Client: Which surface does this nanobody cover on its target, a DUF3820 family protein from Bacteroidota?

Target: MDFDPREQLLKLAHAKMPFGKYEGRFLVDLPEYYVIWLKNNRLPQGLLGRQILEVYELKLNGMESILRELRSRYRKP

Starting nanobody: QVQLVETGGGLVQAGGSLRLSCVASGGNIIIYAAGWFRQAPGKERDFVAGIRWSRSNTYYQDSVKGRFTISRDNAKNTVYLQMNSLKPEDTAVYYCKAFVIGFGGGLRLADVWGRGTLVTVSS

The predicted pose of the binder on its target:
Amino acid sequence: MDFDPREQLLKLAHAKMPFGKYEGRFLVDLPEYYVIWLKNNRLPQGLLGRQILEVYELKLNGMESILRELRSRYRKP
Amino acid sequence: QVQLVETGGGLVQAGGSLRLSCVASGGNIIIYAAGWFRQAPGKERDFVAGIRWSRSNTYYQDSVKGRFTISRDNAKNTVYLQMNSLKPEDTAVYYCKAFVIGFGGGLRLADVWGRGTLVTVSS
């Protein structure tokens, strides 16, 4: 059972895009238009896809700075 | 201090439905994930359902899939568990757990438990 929200949140804060136009960029730093495009057209399978959906929700609610703060305060798990 | 209060428990006949609510209060917080757990007499506390930021990012114990639905209302700091097609095996104390980001004195991660609400399903 994979419900470990603290670990998942910290992994998200440190996650980087593994391919494409913005390869190597932190997921939270992906441009909004690109996140929306991935969500609507090319959502990856598995963990990356779920992380992109979470980034979308954070951007929708104006909460990217919280994820950036977590990245600076907590080490990569 | 963040506090969680569960409501909606009670006695219901098998096949019936209940909706549990978990309201978070106290302090400047964001709930980034939440879950429901249950503990039957003589058993360990078991995971039932969980939800993250994205409302589509939900998790369920196999025995409740298709019968229970977790949801959230961020404006109300409330997490719900809709329980349908209840069985006597679902009888337990149901606990809410919230995974929070607090902002007092700097950004902090914390976990908080509610006090529980009793659900009894009669045959």
């Amino acid at each position: 059972m994979d419900f470990d929200p603290r670990e998942q949140l910290l992994k998200l804060a440190h996650a980087k895009m593994p391919f494409g136009k913005y390869e190597g960029r932190f997921l939270v730093d992906l441009p909004e238009y690109y996140v929306i495009w991935l969500k609507n057209n090319r959502l990856p399978q598995g963990l990356l896809g779920r992380q992109i959906l979470e980034v979308y929700e954070l951007k929708l609610n104006g909460m990217e700075s919280i994820l950036r703060e977590l990245r600076s305060r907590y080490r990569k798990p | 201090q963040v506090q969680l209060v569960e409501t909606g428990g009670g006695l219901v006949q098998a096949g019936g439905s209940l909706r549990l609510s978990c309201v978070a209060s106290g302090g400047n917080i964001i709930i980034y994930a939440a879950g429901w757990f249950r503990q039957a007499p003589g058993k360990e506390r078991d995971f039932v359902a969980g939800i993250r930021w994205s409302r589509s990012n939900t998790y369920y114990q196999d025995s409740v899939k298709g019968r229970f639905t977790i949801s959230r209302d961020n404006a109300k700091n409330t997490v719900y568990l809709q329980m349908n097609s209840l069985k006597p095996e679902d009888t337990a104390v149901y606990y809410c757990k919230a995974f929070v980001i607090g902002f007092g004195g700097g950004l902090r991660l914390a976990d908080v438990w509610g006090r529980g609400t009793l659900v009894t399903v009669s045959s």

Consultant: It covers the N-terminal stretch and a helical face of mixed hydrophobic and charged residues. All structures and binding effects here are inferred by computation, not measured. Numbering runs sequentially along each chain, without an antibody scheme.

Client: What does Ile101Arg do in the binder's CDR3?

Consultant: Predicted binding is greatly reduced. Isoleucine grazes target Leu9, Ile66 and Leu70; arginine forms a salt bridge with target Glu69, and the pose shifts. Charge probably suits that hydrophobic patch poorly. The starting nanobody remains the current lead.

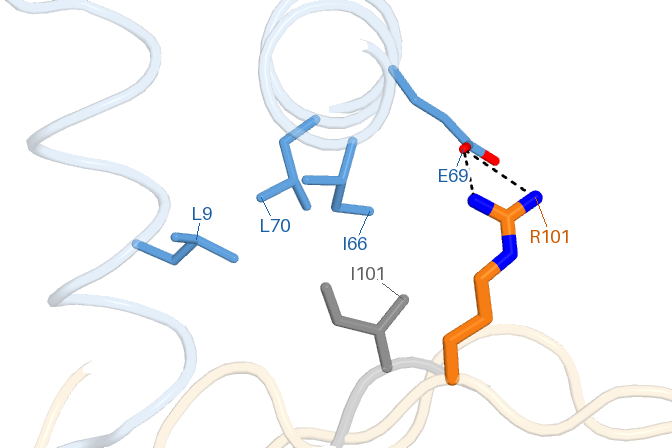
Ile101Arg near target Leu9, Ile66, Glu69 and Leu70, with the old side chain gray, the new orange and target residues blue. These views use one predicted model apiece and draw its polar contacts as dashes; some don't hold up in repeat predictions, and the text doesn't count them.

Client: And Arg55Ile, in CDR2?

Consultant: Predicted binding is improved, making this the current lead. Arginine has no settled partner, whereas isoleucine rests against target Glu54 and Glu57, plausibly along their carbon stems. Binder Ser54 gains a hydrogen bond to target Glu54, although binder Trp53 loses its hydrophobic contacts.

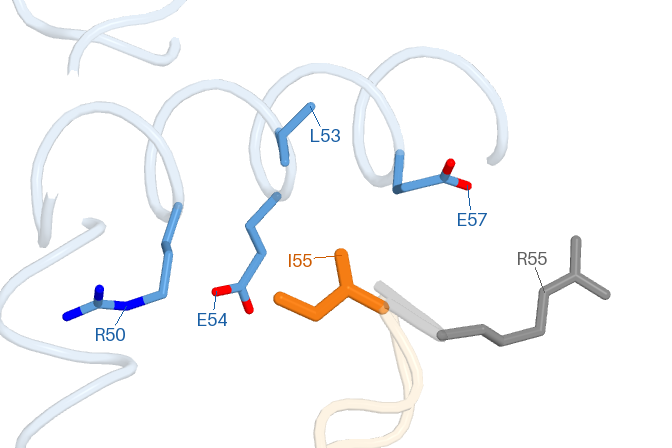
Arg55Ile beside target Glu54 and Glu57.

Client: What about Arg52Phe, Tyr59Val and Ile101Met together?

Consultant: They reduce predicted binding and are dropped. Phe52 reaches target Phe3 and Pro5, Val59 trades target Phe3 for Met1, and Met101 meets target Leu9 and Ile66. Losing arginine's hydrogen bond to target Gln8 and salt bridge to Glu54 may outweigh that packing.

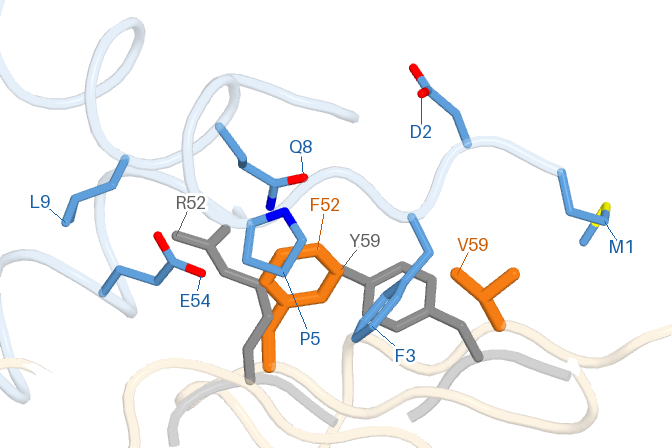
Arg52Phe and Tyr59Val near target Phe3, Gln8 and Glu54.

Client: How do Arg52Asn, Ser54Leu and Leu107Ala fare?

Consultant: Predicted binding is improved, and all three enter the current lead. Asn52 hydrogen-bonds to target Glu54, while Leu54 covers target Glu54, Glu57 and Leu58. In CDR3, Ala107 gives up target Ile66 but adds a backbone hydrogen bond to Glu69. No single edit can take the credit.

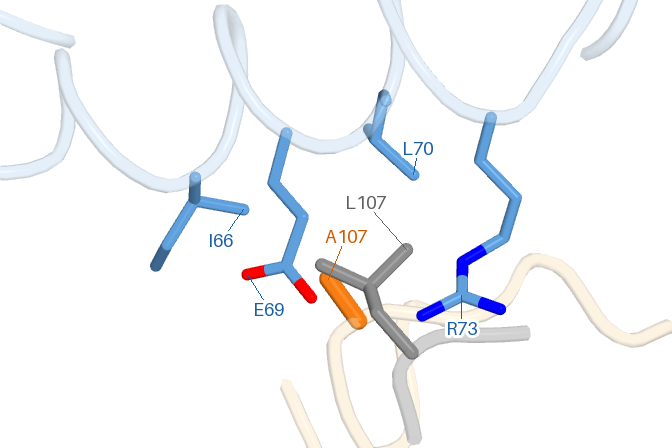
Leu107Ala near target Ile66, Glu69 and Arg73.

Client: And Leu54Val, Ile55Leu and Leu109Phe?

Consultant: Predicted binding is reduced, so the current lead stands. Val54 loses target Leu58, Leu55 loses target Arg50, and binder Asn52's hydrogen bond disappears. Phe109, in CDR3, adds target Leu9, apparently without compensating.

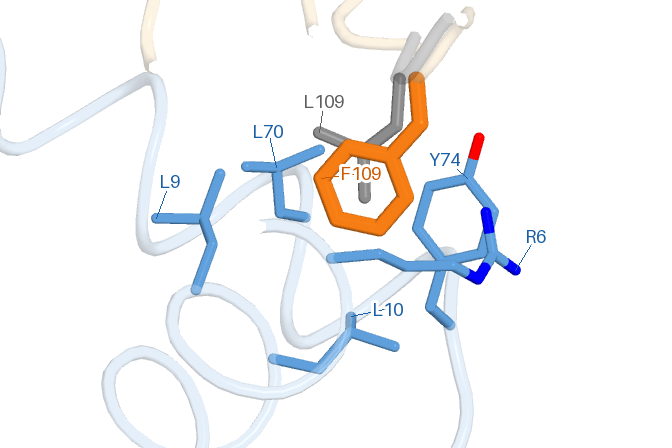
Leu109Phe among target Leu9, Leu10, Leu70 and Tyr74.

Client: What happens with Ile30Leu, Ile101Val and Phe103Leu?

Consultant: This design improves predicted binding and becomes the current lead. Leu30 in CDR1 and Leu103 in CDR3 now each touch both target Met63 and Ile66, where their predecessors touch one apiece. Val101 keeps target Ile66 and Leu70 but releases Leu9. Together they may fit this hydrophobic patch more snugly.

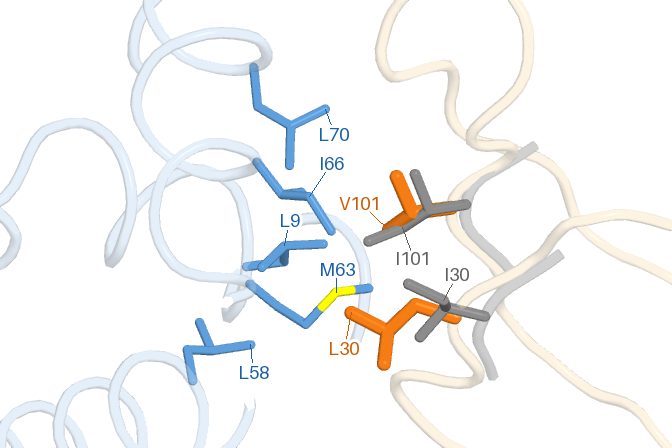
Ile101Val and Ile30Leu near target Met63, Ile66 and Leu70.

Client: What does Arg108Ala do in CDR3?

Consultant: Predicted binding is essentially unchanged, and the edit is not kept. Alanine removes a positive charge beside target Arg73, but also most of the contact. Binder Gly106 gains backbone hydrogen bonds while binder Ala107 loses one, so the effects may cancel.

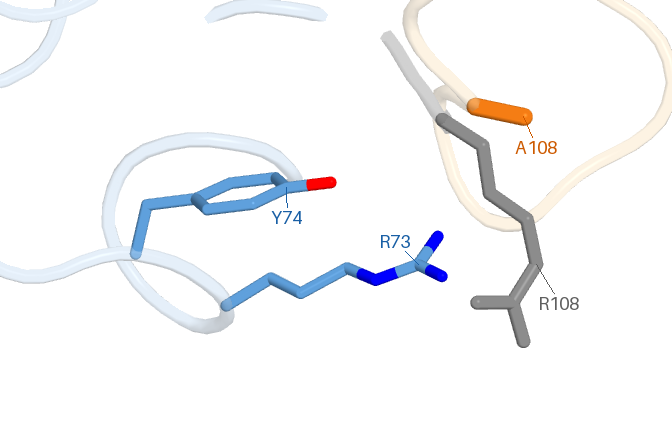
Arg108Ala beside target Arg73 and Tyr74.

Client: And Leu54Ser alone?

Consultant: Restoring serine reduces predicted binding, so leucine stays. Serine touches target Glu57 instead of Glu54 and Leu58, and binder Asn52 switches its hydrogen bond from target Glu54 to Gln8. Leucine may both provide packing and position its loop.

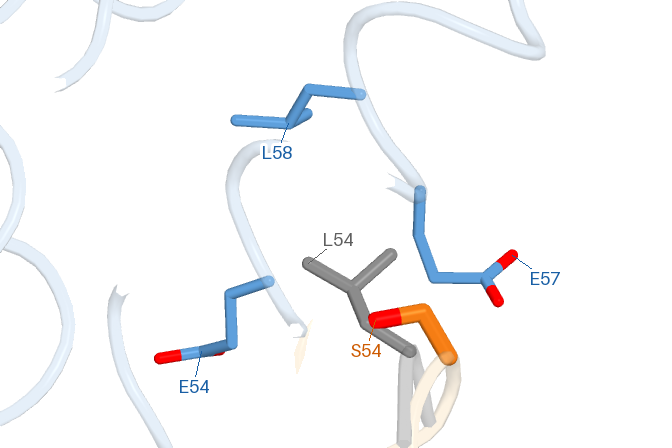
Leu54Ser near target Glu54, Glu57 and Leu58.

Client: How about Arg108Tyr?

Consultant: It leaves predicted binding about the same, and arginine stays. Tyrosine only brushes target Arg73 and Tyr74. As with alanine, removing the like-charge pairing brings no clear benefit.

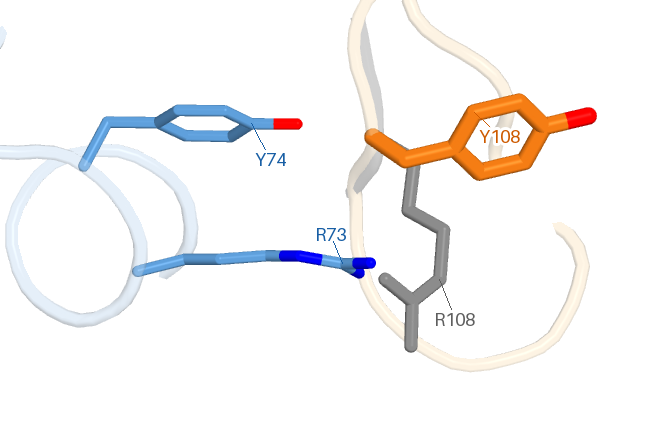
Arg108Tyr beside target Arg73 and Tyr74.

Client: What of Ile51Val, Leu54Lys and Asn57Asp, all in CDR2?

Consultant: Predicted binding is sharply reduced, and none is kept. Position 51 still skims target Phe3, and Asp57 gains a salt bridge to target Arg50. However, Lys54 leaves target Glu54 and Leu58 for Glu57, and binder Asn52 loses its hydrogen bond, which probably costs more.

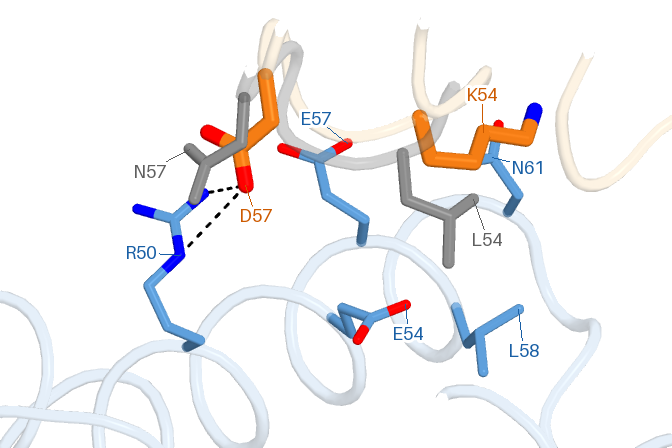
Leu54Lys and Asn57Asp near target Arg50, Glu54, Glu57 and Leu58.

Client: And Gly50Tyr, Phe99Trp and Arg108Trp?

Consultant: The combination reduces predicted binding and is set aside. Tyr50 gains packing against target Phe3 and Pro5, and Trp108 still meets target Arg73. But CDR3's Trp99 loses target Arg6 and Leu9, and binder Tyr32 loses target Gln8 and Glu54. The larger rings may crowd this region.

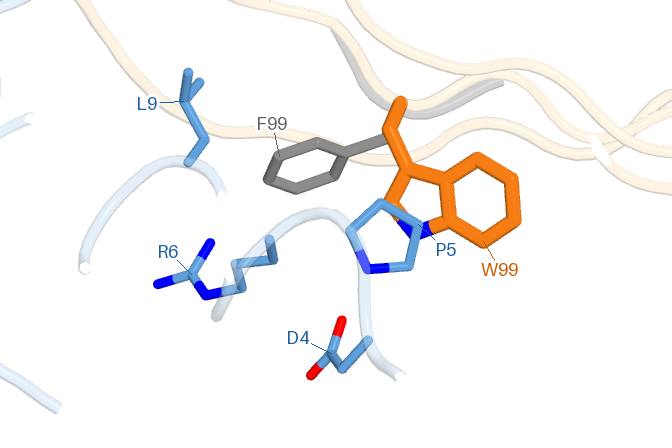
Phe99Trp near target Pro5, Arg6 and Leu9.

Client: What follows from Ala34Met, Leu54Lys and Gly106Glu?

Consultant: Predicted binding is much reduced, so the current lead holds. Position 34 stays marginal, and Glu106 forms a salt bridge with target Arg73. Lys54 moves from target Glu54 and Leu58 to Asn61 and Met63, and binder Asn52's hydrogen bond goes. Lysine is the likely culprit, though it is not isolated.

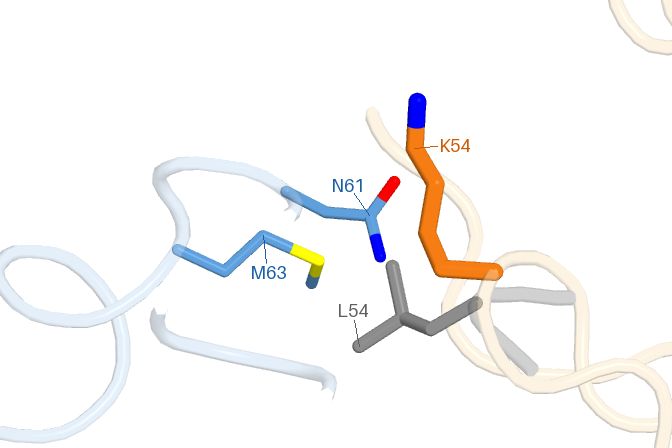
Leu54Lys near target Asn61 and Met63, with the old binder laid onto the new pose.

Client: What about Tyr32Arg, in CDR1?

Consultant: It greatly reduces predicted binding and is discarded. Tyrosine lies against target Pro5, Gln8, Leu9 and Glu54, hydrogen-bonding to the last. Arginine offers only a salt bridge to that glutamate, and the nanobody shifts. Charge pairing seems a poor substitute for the ring.

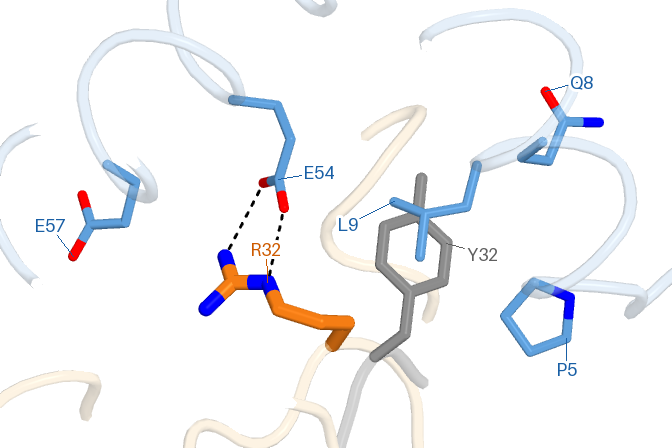
Tyr32Arg among target Pro5, Gln8, Leu9 and Glu54.

Client: And Leu54Ile, Tyr59Trp and Gly106Ser?

Consultant: Predicted binding is effectively unchanged, so the current lead remains. Ile54 retains target Glu54 and Leu58 and adds Glu57; Trp59 retains target Phe3 and adds Gln8. Ser106, like glycine, hardly meets the target. Preserving the existing packing may explain the tolerance.

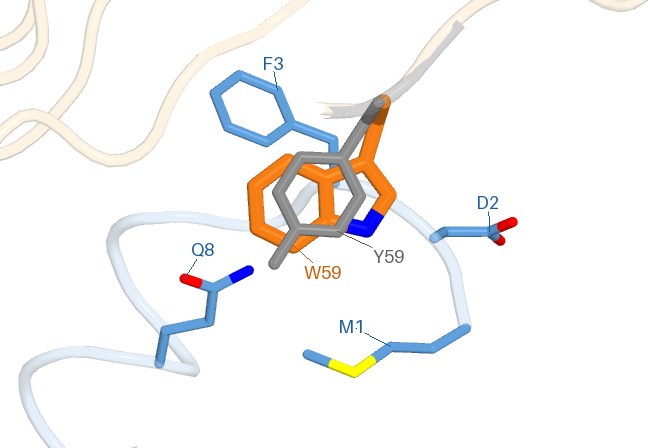
Tyr59Trp beside target Phe3 and Gln8.

Client: How does Tyr32Ser fare?

Consultant: Predicted binding is reduced, and tyrosine stays. Serine only grazes target Leu9, giving up the ring's packing and the hydrogen bond to target Glu54. Binder Phe99 also loses target Arg6 and Leu9. A hydroxyl without the ring's reach appears insufficient.

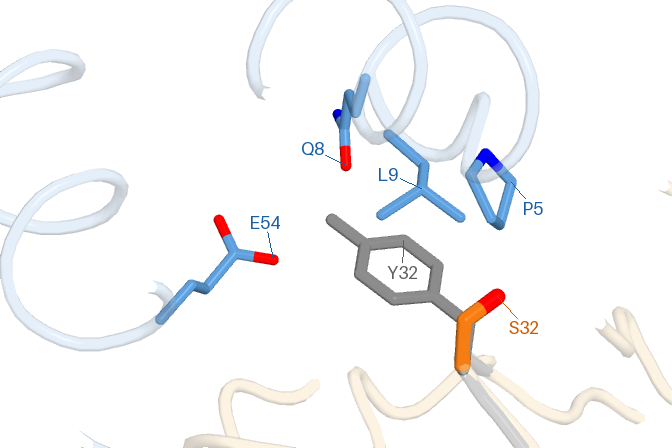
Tyr32Ser among target Pro5, Gln8, Leu9 and Glu54.

Client: What about Leu54Thr, Gly106Asn and Leu109Phe?

Consultant: Together they strongly reduce predicted binding and are dropped. Thr54 keeps target Leu58 and hydrogen-bonds to Glu54, while Asn106 bonds to target Glu69 and Arg73. Phe109 adds target Leu9 but loses the backbone hydrogen bond to Tyr74. That loss may matter, but the contacts hardly explain so large a decline.

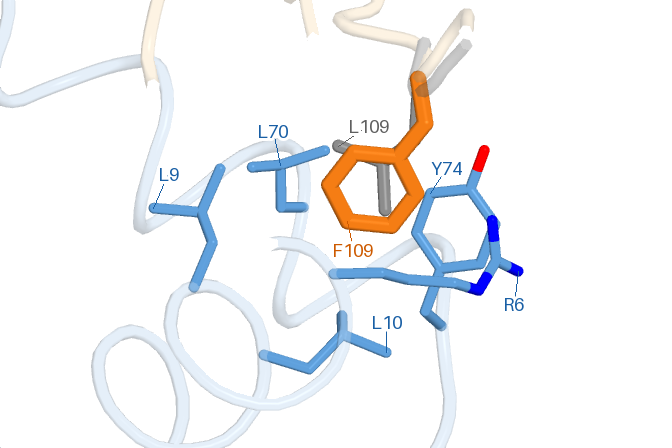
Leu109Phe among target Leu9, Leu10, Leu70 and Tyr74.

Client: And Ala34Ser, Gly50Glu and Leu54Phe?

Consultant: Predicted binding is reduced, so none carries forward. Ser34 remains peripheral, and Phe54 keeps leucine's partners, but binder Asn52's hydrogen bond is lost. Glu50 also places a charge against target Phe3, which may be unfavorable.

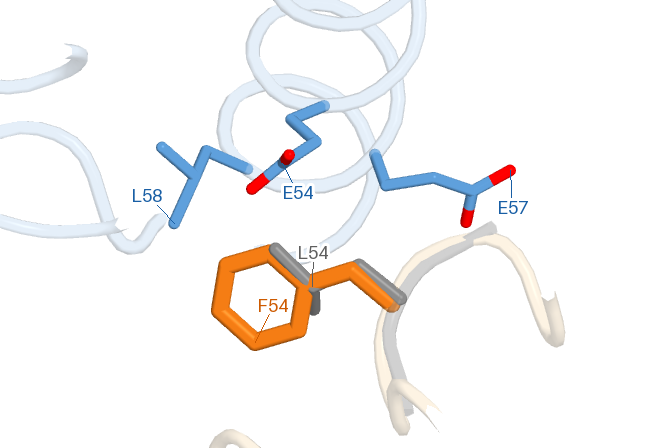
Leu54Phe near target Glu54, Glu57 and Leu58.

Client: What does Ile51Tyr do?

Consultant: Predicted binding is greatly reduced, and isoleucine stays. Either residue scarcely reaches target Phe3, yet binder Tyr32 loses its hydrogen bond to target Glu54 and its contact with Gln8, and binder Leu30 loses target Ile66. The bulkier side chain may disturb the loops from within the nanobody.

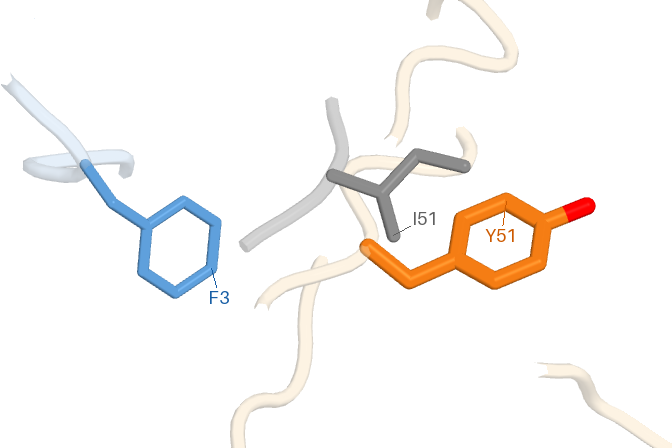
Ile51Tyr near target Phe3.

Client: Which design comes out best overall?

Consultant: The current lead, carrying Ile30Leu, Arg52Asn, Ser54Leu, Arg55Ile, Ile101Val, Phe103Leu and Leu107Ala. Its predicted binding is greatly improved over the start, and its interface is modelled with confidence.

Final nanobody: QVQLVETGGGLVQAGGSLRLSCVASGGNILIYAAGWFRQAPGKERDFVAGINWLISNTYYQDSVKGRFTISRDNAKNTVYLQMNSLKPEDTAVYYCKAFVVGLGGGARLADVWGRGTLVTVSS

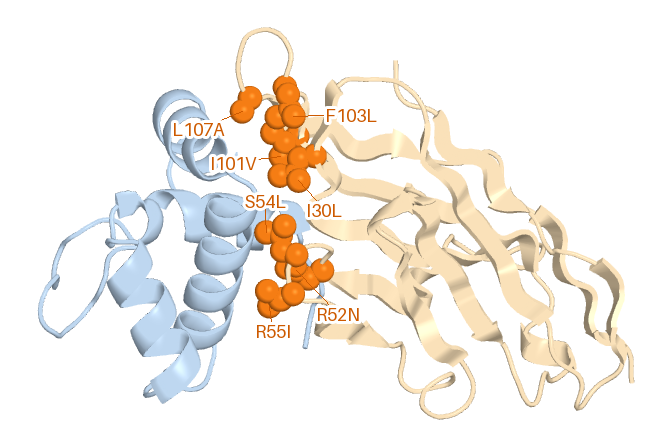
The final complex, with the target pale blue, the binder pale orange and side chains that differ from the start as orange spheres.

Client: So what does this target want from a binder?

Consultant: The predictions favor well-fitted hydrophobic packing around a few hydrogen bonds. Single edits give the clearest support to binder Tyr32, spanning target Pro5, Gln8, Leu9 and Glu54, and to binder Leu54 and Ile55, along the helix bearing that glutamate. Isoleucine also appears acceptable at binder position 54. Binder Asn52's hydrogen bond to target Glu54 looks worth preserving, since every design losing it has reduced predicted binding.

With less certainty about individual contributions, they favor aliphatic residues at binder positions 30, 101 and 103 over target Met63, Ile66 and Leu70. Binder aromatics at 47, 59 and 99 cover the target's N-terminal stretch, while binder Ala107 and Leu109 make backbone hydrogen bonds to target Glu69, Arg73 and Tyr74. Binder position 108 is tolerant.

The predictions disfavor arginine at binder positions 32 and 101, lysine or small polar residues at 54, and tyrosine at 51. They also argue against trading packing for salt bridges, as every design that gains one has much reduced predicted binding.